The target is a glutaredoxin-like domain from Pseudomonadota, possibly one part of a larger protein. The site spans a helix face, a neighbouring strand and nearby loops, and the binder is an antibody Fv.

Target sequence: MMKVDPAIDLVVYGREACHLCEQMVQALKQHQSRLSFDFQVIDIDTDSQLVSRYNDKVPVLMSLSGQKEICRYYLDTSALDDYLASFR

Starting design: VH: EVQLVESGGGLVRPGRSLRLSCTVSGFTIRRSSMSWVRQAPGKGLEWISFIKVIVGGETKEYAASVKGRFTISRDDSKNIAYLQMNSLKTEDTAVYYCTRIRLTWISPDSGGEIYVWGQGTTVTVSS VL: DIQMTQSPSSLSASVGDRVTITCRTSQDISKKLAWYQQKPGKAPKLLIFDASLLQTGVPSRFSGSGSGTVFTLTISSLQPEDFAAYYCQQYRSSLLTFGQGTRLEIK

The predicted pose of the binder on its target:
């Protein structure tokens, strides 16, 4: 896990040659037109600990500050919206 | 609503300096990747500087045409991005746009698409 | 730096025409390409990202395709408000680059 108080809280653990990862990223970018949030993708293949934990289980949308999984495989917009609403 | 408002443009002689400001609203600049794009009169778009914000840090990039002369920075407490332009040349004459970049992948080599543009501020470098 | 070449540099077309603008890159950029529209005296706006995805609020007559080194922007039925300059931009590299632009004039 990256050190806390990141400028970017929401991350997708994924990899580049991953169809489901591509789909989640596209869904997130489309959802950004409705709600204000930022996200970034961490390529798990750059970190052996991430590979050990997530190898065949990507994509995973995580909150780094909350240390909480929002959803995996497909974007759950209700779960994301509930998480984003908790900061209001 | 998200807005980017540039200021600080004007007429300046070659060799002098000028600082552009980009005041942002509707988002927190600390959490955003920002860039500057310019457009000389009657010409196309030229990206010139990029402040990348990633998990765990930030980096700065410059186009070869301005590297060593221009410095991008930001003041998180004021929610303002800056472009310090030194040793100005007549070919720096342009409209300067402040922009917000959607930086998706965390990699030293990755960029992103520009999805928010300011209205621009004009810099004229002339004798 | 990744060089971007647009063709044509300019074109004239009539309302209702199908228009295609091509962007060629000096390196494989996967699908990391955006298209922008700039009307005279205005800031550019994002039309297409990730080569083929339509930005919210952009009319469906705009579409994008391509991957690797050749990309196209297509307007399926040209409207008078589509008179503008069009630019491609790659973001495979953090050293962002634009195509030289295509001016679209409506007859």

All structures and binding effects described here are predicted by computation, and none is measured at the bench. Numbering is sequential along each chain, without an antibody numbering scheme. Each variant makes one substitution in the current lead, initially the starting design.

## Variant 1: heavy-chain 104

What does T to W at heavy-chain position 104, in CDR-H3, do?

The modelled interface deteriorates sharply. Threonine rests against target K29 and F39 and forms a backbone hydrogen bond with V41. With tryptophan, no reliable binding arrangement emerges, perhaps because its rings cannot fit between helix and strand.

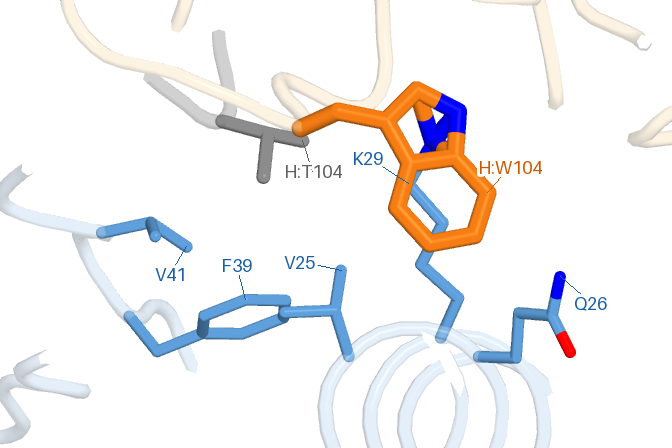
T to W at heavy-chain position 104, with the old side chain gray, the new one orange, and target V25, Q26, K29, F39 and V41 blue. Here and below, any dashes link polar atoms that lie close in one sampled model; the text counts only contacts that most of the models share.

## Variant 2: light-chain 50

How does D to E at light-chain position 50, in CDR-L2, fare?

It makes the modelled interface deteriorate. Aspartate forms a salt bridge with target K29, which glutamate only grazes. The charge is unchanged, so the extra length probably misplaces the carboxylate.

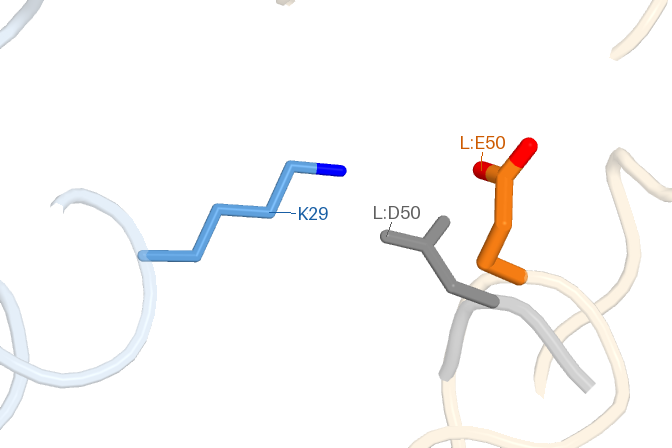
D to E at light-chain position 50, beside target K29.

## Variant 3: heavy-chain 106

What follows from I to V at heavy-chain position 106, in CDR-H3?

The modelled interface improves, and this variant becomes the current lead. Valine keeps isoleucine's contacts with target Q40 and I42 and adds a backbone hydrogen bond with V41, although heavy-chain T104 loses touch with target F39. A smaller branched side chain may let the loop settle closer to the strand.

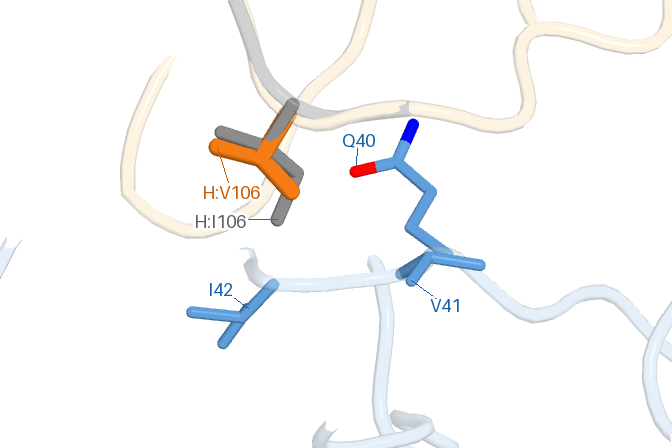
I to V at heavy-chain position 106, with target Q40, V41 and I42.

## Variant 4: light-chain 50

What is the effect of D to A at light-chain position 50?

The modelled interface deteriorates severely. Alanine cannot form aspartate's salt bridge with target K29, and the antibody's placement becomes uncertain. This suggests that the charge pair helps position the light chain.

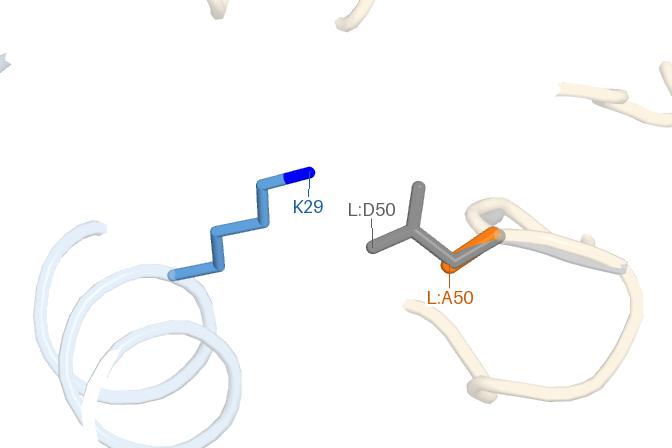
D to A at light-chain position 50, overlaid on the earlier design's pose, with target K29.

## Variant 5: heavy-chain 102

What happens with R to K at heavy-chain position 102, in CDR-H3?

Here the modelled interface deteriorates. Like arginine, lysine touches target K29 and hydrogen bonds to Q32, so the local contacts explain little. Elsewhere, heavy-chain T104 regains target F39, but heavy-chain V53 and I54 lose contact with target I8 and Q40, respectively, which may account for the cost.

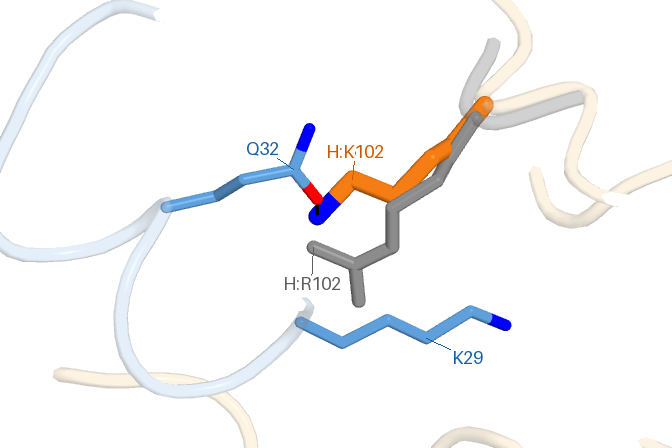
R to K at heavy-chain position 102, with target K29 and Q32.

## Variant 6: light-chain 49

How does the design respond to F to I at light-chain position 49, in the framework?

Its modelled interface improves, and the substitution joins the current lead. Both side chains lie against target K29, but that lysine no longer has the positive charge of heavy-chain R102 close by. Heavy-chain T104 gains packing with target V41 and light-chain L53 with target Q30, while light-chain T56 loses its packing with target S33. The smaller hydrophobic residue may allow a better fit around the helix.

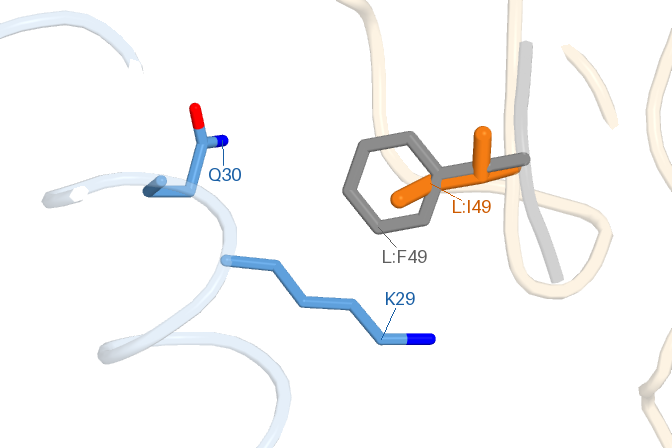
F to I at light-chain position 49, with target K29 and Q30.

## Variant 7: light-chain 50

What comes of D to Y at light-chain position 50?

A large deterioration of the modelled interface follows. The salt bridge with target K29 loses its acidic partner, and no dependable complex is predicted. Tyrosine's bulk may contribute, but the similar result with alanine points to the missing charge.

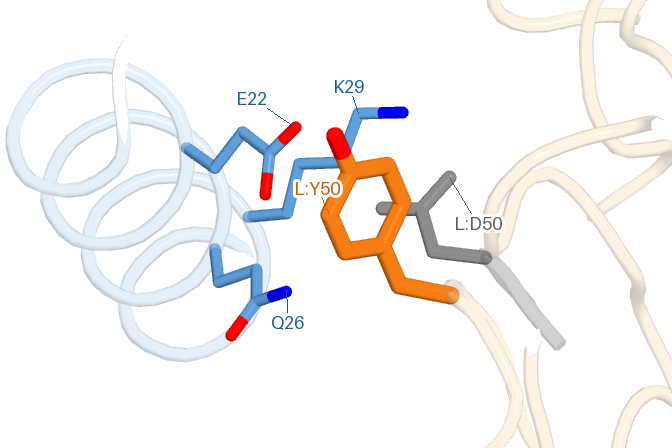
D to Y at light-chain position 50, with target E22, Q26 and K29.

## Variant 8: heavy-chain 102

What does R to M at heavy-chain position 102 do?

The modelled interface deteriorates greatly. Arginine touches target K29 and hydrogen bonds to Q32, whereas methionine merely rests against Q32. Heavy-chain T104 also loses its packing with target V41. Given the milder setback with lysine, a long side chain with a charged tip seems to suit this position.

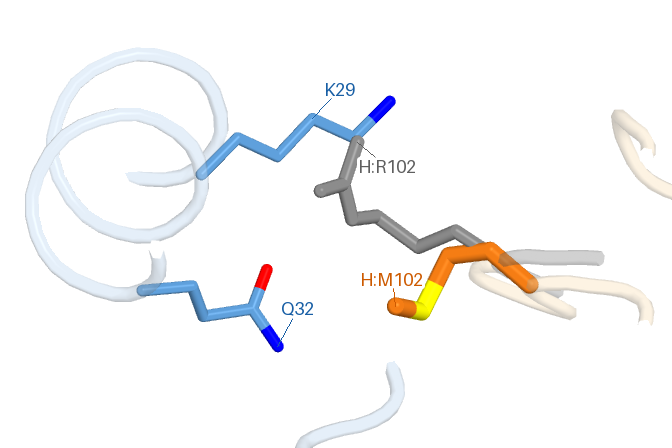
R to M at heavy-chain position 102, with target K29 and Q32.

## Variant 9: heavy-chain 31

How does R to L at heavy-chain position 31, in CDR-H1, fare?

With leucine, the modelled interface deteriorates. Contact with target A7 survives, but arginine's salt bridge with target D5 is gone, suggesting that hydrophobic contact alone serves this loop less well. Heavy-chain R100 also loses its salt bridge with target D38, and light-chain L53 its contact with target Q26.

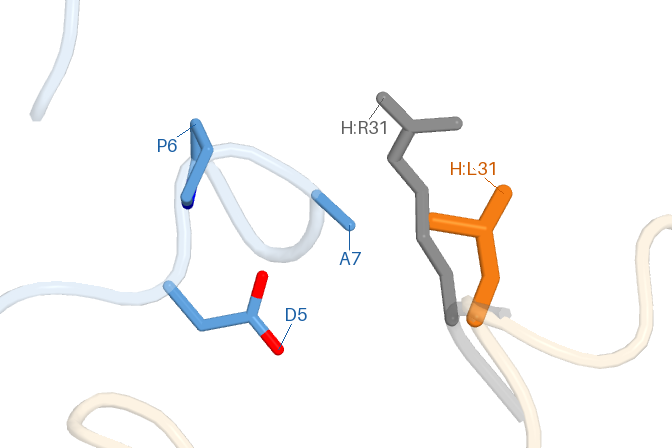
R to L at heavy-chain position 31, with target D5, P6 and A7.

## Variant 10: heavy-chain 113

What follows from E to T at heavy-chain position 113, in CDR-H3?

The modelled interface deteriorates steeply. Glutamate forms a salt bridge with target K29, while the short, neutral threonine makes no lasting contact. The backbone hydrogen bond from heavy-chain L103 to target Q40 also disappears, as does the salt bridge from light-chain K31 to target E22. Target K29 appears to favor acidic partners from both chains.

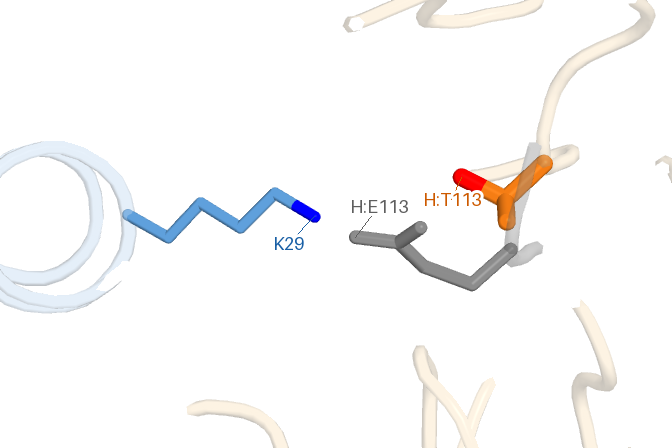
E to T at heavy-chain position 113, with target K29.

## Variant 11: light-chain 50

What does D to E at light-chain position 50 do now that isoleucine sits next door?

The modelled interface deteriorates sharply. Glutamate touches target K29 and hydrogen bonds to Q26, but lacks aspartate's salt bridge. Heavy-chain R102 also trades its contact with target K29 and hydrogen bond to Q32 for a salt bridge with D38 and packing against Q32. The new contacts apparently cannot replace the old ones.

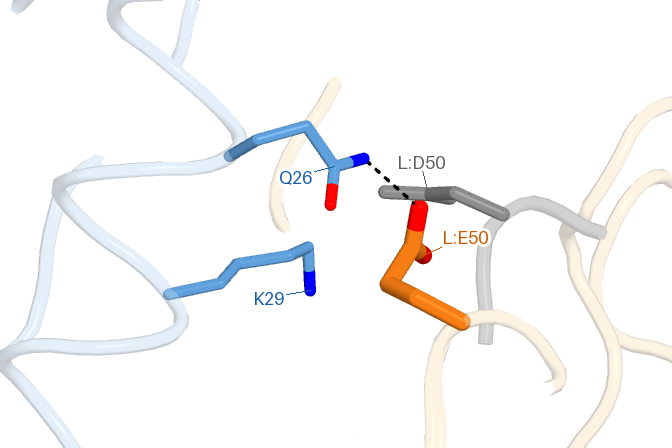
D to E at light-chain position 50, with target Q26 and K29.

## Variant 12: heavy-chain 106

What is the effect of V to E at heavy-chain position 106?

It brings a severe deterioration of the modelled interface. Glutamate keeps the backbone hydrogen bond with target V41 but loses valine's close fit against Q40, V41 and I42. The antibody shifts, and heavy-chain V55 loses its contact with target I8 and its backbone hydrogen bond to Q40. A charged group probably lies poorly against this partly hydrophobic strand.

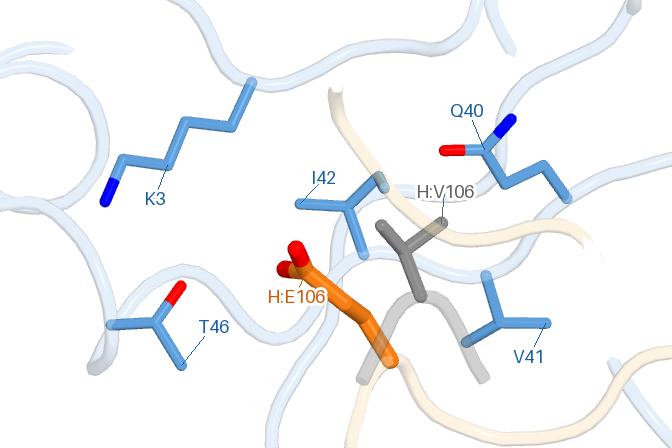
V to E at heavy-chain position 106, with target K3, Q40, V41, I42 and T46.

## Variant 13: heavy-chain 100

What happens with R to Y at heavy-chain position 100, in CDR-H3?

The modelled interface deteriorates. Arginine's salt bridge with target D38 gives way to a hydrogen bond, and heavy-chain R102 loses its contact with target K29 and its hydrogen bond to Q32. The aromatic ring may alter how the loop sits, so lost charge need not be the whole cause.

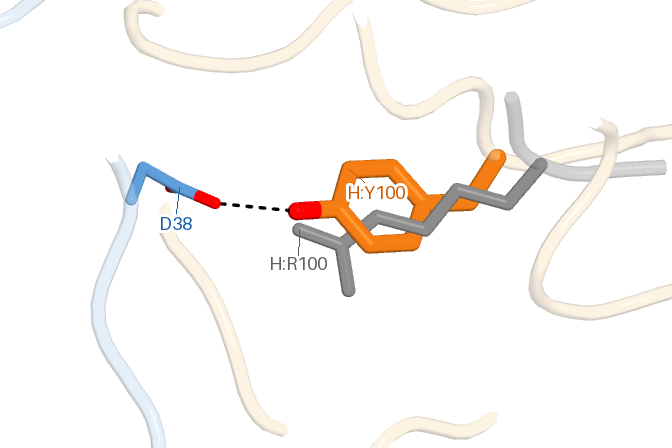
R to Y at heavy-chain position 100, with target D38.

## Variant 14: heavy-chain 104

How does T to S at heavy-chain position 104 fare?

With serine, the modelled interface deteriorates greatly. The backbone hydrogen bond with target V41 remains and serine touches F39, but threonine's hydrogen bond to K29 and its packing against K29 and V41 vanish. Heavy-chain W105 also loses target D43, and light-chain K31 its salt bridge with target E22. Together with the tryptophan result, this suggests a space closely matched to threonine, methyl group included.

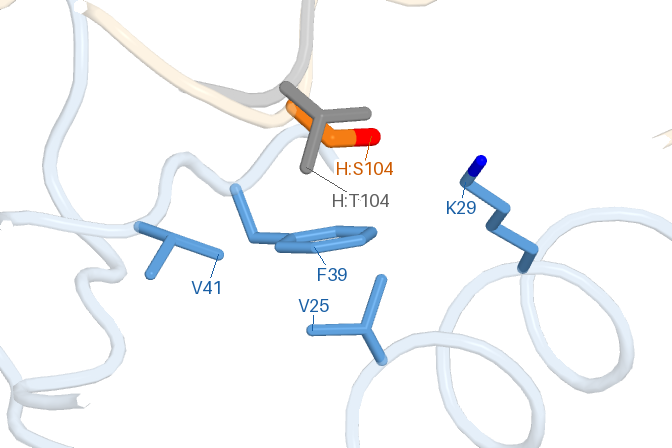
T to S at heavy-chain position 104, with target V25, K29, F39 and V41.

## Variant 15: heavy-chain 100

What comes of R to K at heavy-chain position 100?

The modelled interface deteriorates. Lysine preserves the salt bridge with target D38, so that contact does not explain the result. Farther away, heavy-chain G26 gains a backbone hydrogen bond to target S36, while light-chain K31 loses its salt bridge with target E22. As tyrosine also falls short, arginine's shape may matter.

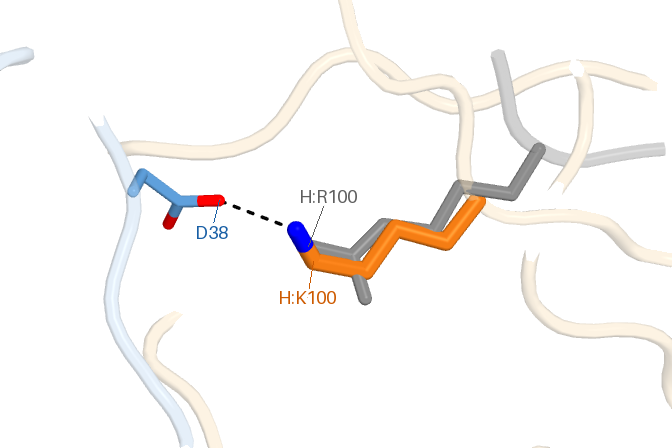
R to K at heavy-chain position 100, with target D38.

## Variant 16: heavy-chain 103

What does L to F at heavy-chain position 103, in CDR-H3, do?

It improves the modelled interface and is carried into the current lead. Both residues bond to target Q40 through their backbone, so the direct contact offers no explanation. Heavy-chain R31 gains a hydrogen bond to the backbone of target D5, and light-chain D50 nestles against target K29. Meanwhile, heavy-chain R100 loses its salt bridge with target D38, and heavy-chain R102 its contacts with target K29 and Q32. The ring may act indirectly by reshaping the loop.

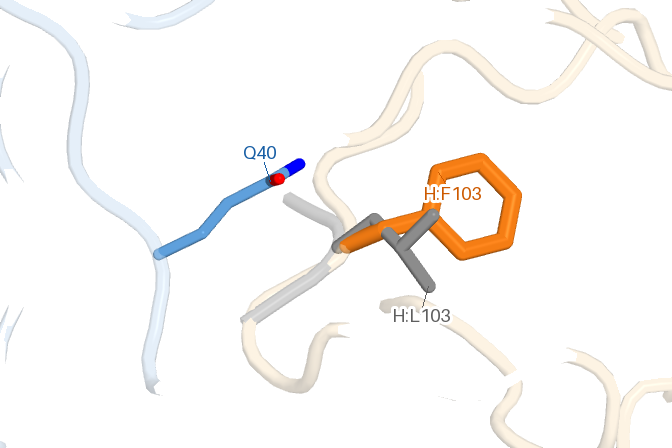
L to F at heavy-chain position 103, with target Q40.

## Variant 17: light-chain 50

How does D to E at light-chain position 50 fare with heavy-chain F103 in place?

The modelled interface again deteriorates sharply. Aspartate lies against target K29 and forms a salt bridge with it, whereas glutamate makes only glancing contact. Light-chain K31 also loses its salt bridge with target E22. In every background tried, the shorter acid seems better placed.

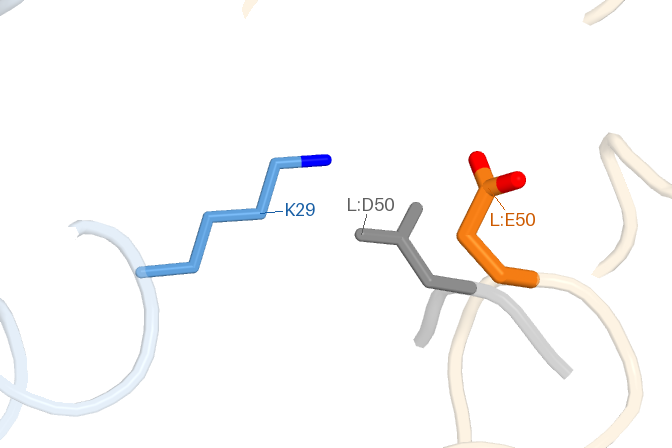
D to E at light-chain position 50, with target K29.

## The resulting design

Variant 16 is the best overall, with a confidently modelled interface that is greatly improved over the start. It combines I to V at heavy-chain position 106, F to I at light-chain position 49 and L to F at heavy-chain position 103.

Final design: VH: EVQLVESGGGLVRPGRSLRLSCTVSGFTIRRSSMSWVRQAPGKGLEWISFIKVIVGGETKEYAASVKGRFTISRDDSKNIAYLQMNSLKTEDTAVYYCTRIRFTWVSPDSGGEIYVWGQGTTVTVSS VL: DIQMTQSPSSLSASVGDRVTITCRTSQDISKKLAWYQQKPGKAPKLLIIDASLLQTGVPSRFSGSGSGTVFTLTISSLQPEDFAAYYCQQYRSSLLTFGQGTRLEIK

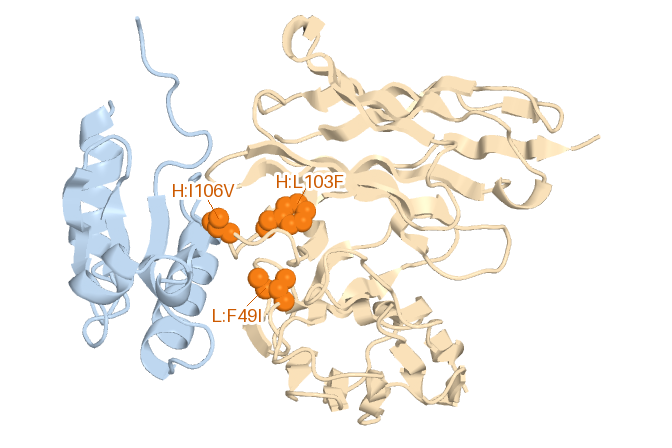
The whole final complex, with the target pale blue, the binder pale orange and the side chains that differ from the start as orange spheres.

## What this target wants

On the helix, the predictions favor surrounding target K29 with well-placed acids and compact hydrophobic groups: aspartate at light-chain position 50 and isoleucine at light-chain position 49. Glutamate is also favored over threonine at heavy-chain position 113, although its salt bridge is not among the final contacts.

Along the strand, they favor backbone hydrogen bonds with target V41 from small branched residues, namely heavy-chain T104 and V106. Heavy-chain V53, V55 and F103 bond to target Q40 through their backbones, and heavy-chain W105, never varied, covers target R15, E16, V41 and D43.

Arginine is preferred at heavy-chain position 31, near target D5. It also outperforms the alternatives tried at heavy-chain positions 100 and 102, although the final design does without their direct contacts.

The predictions argue against lengthening or neutralizing light-chain D50, enlarging or trimming heavy-chain T104, and placing an acid at heavy-chain position 106.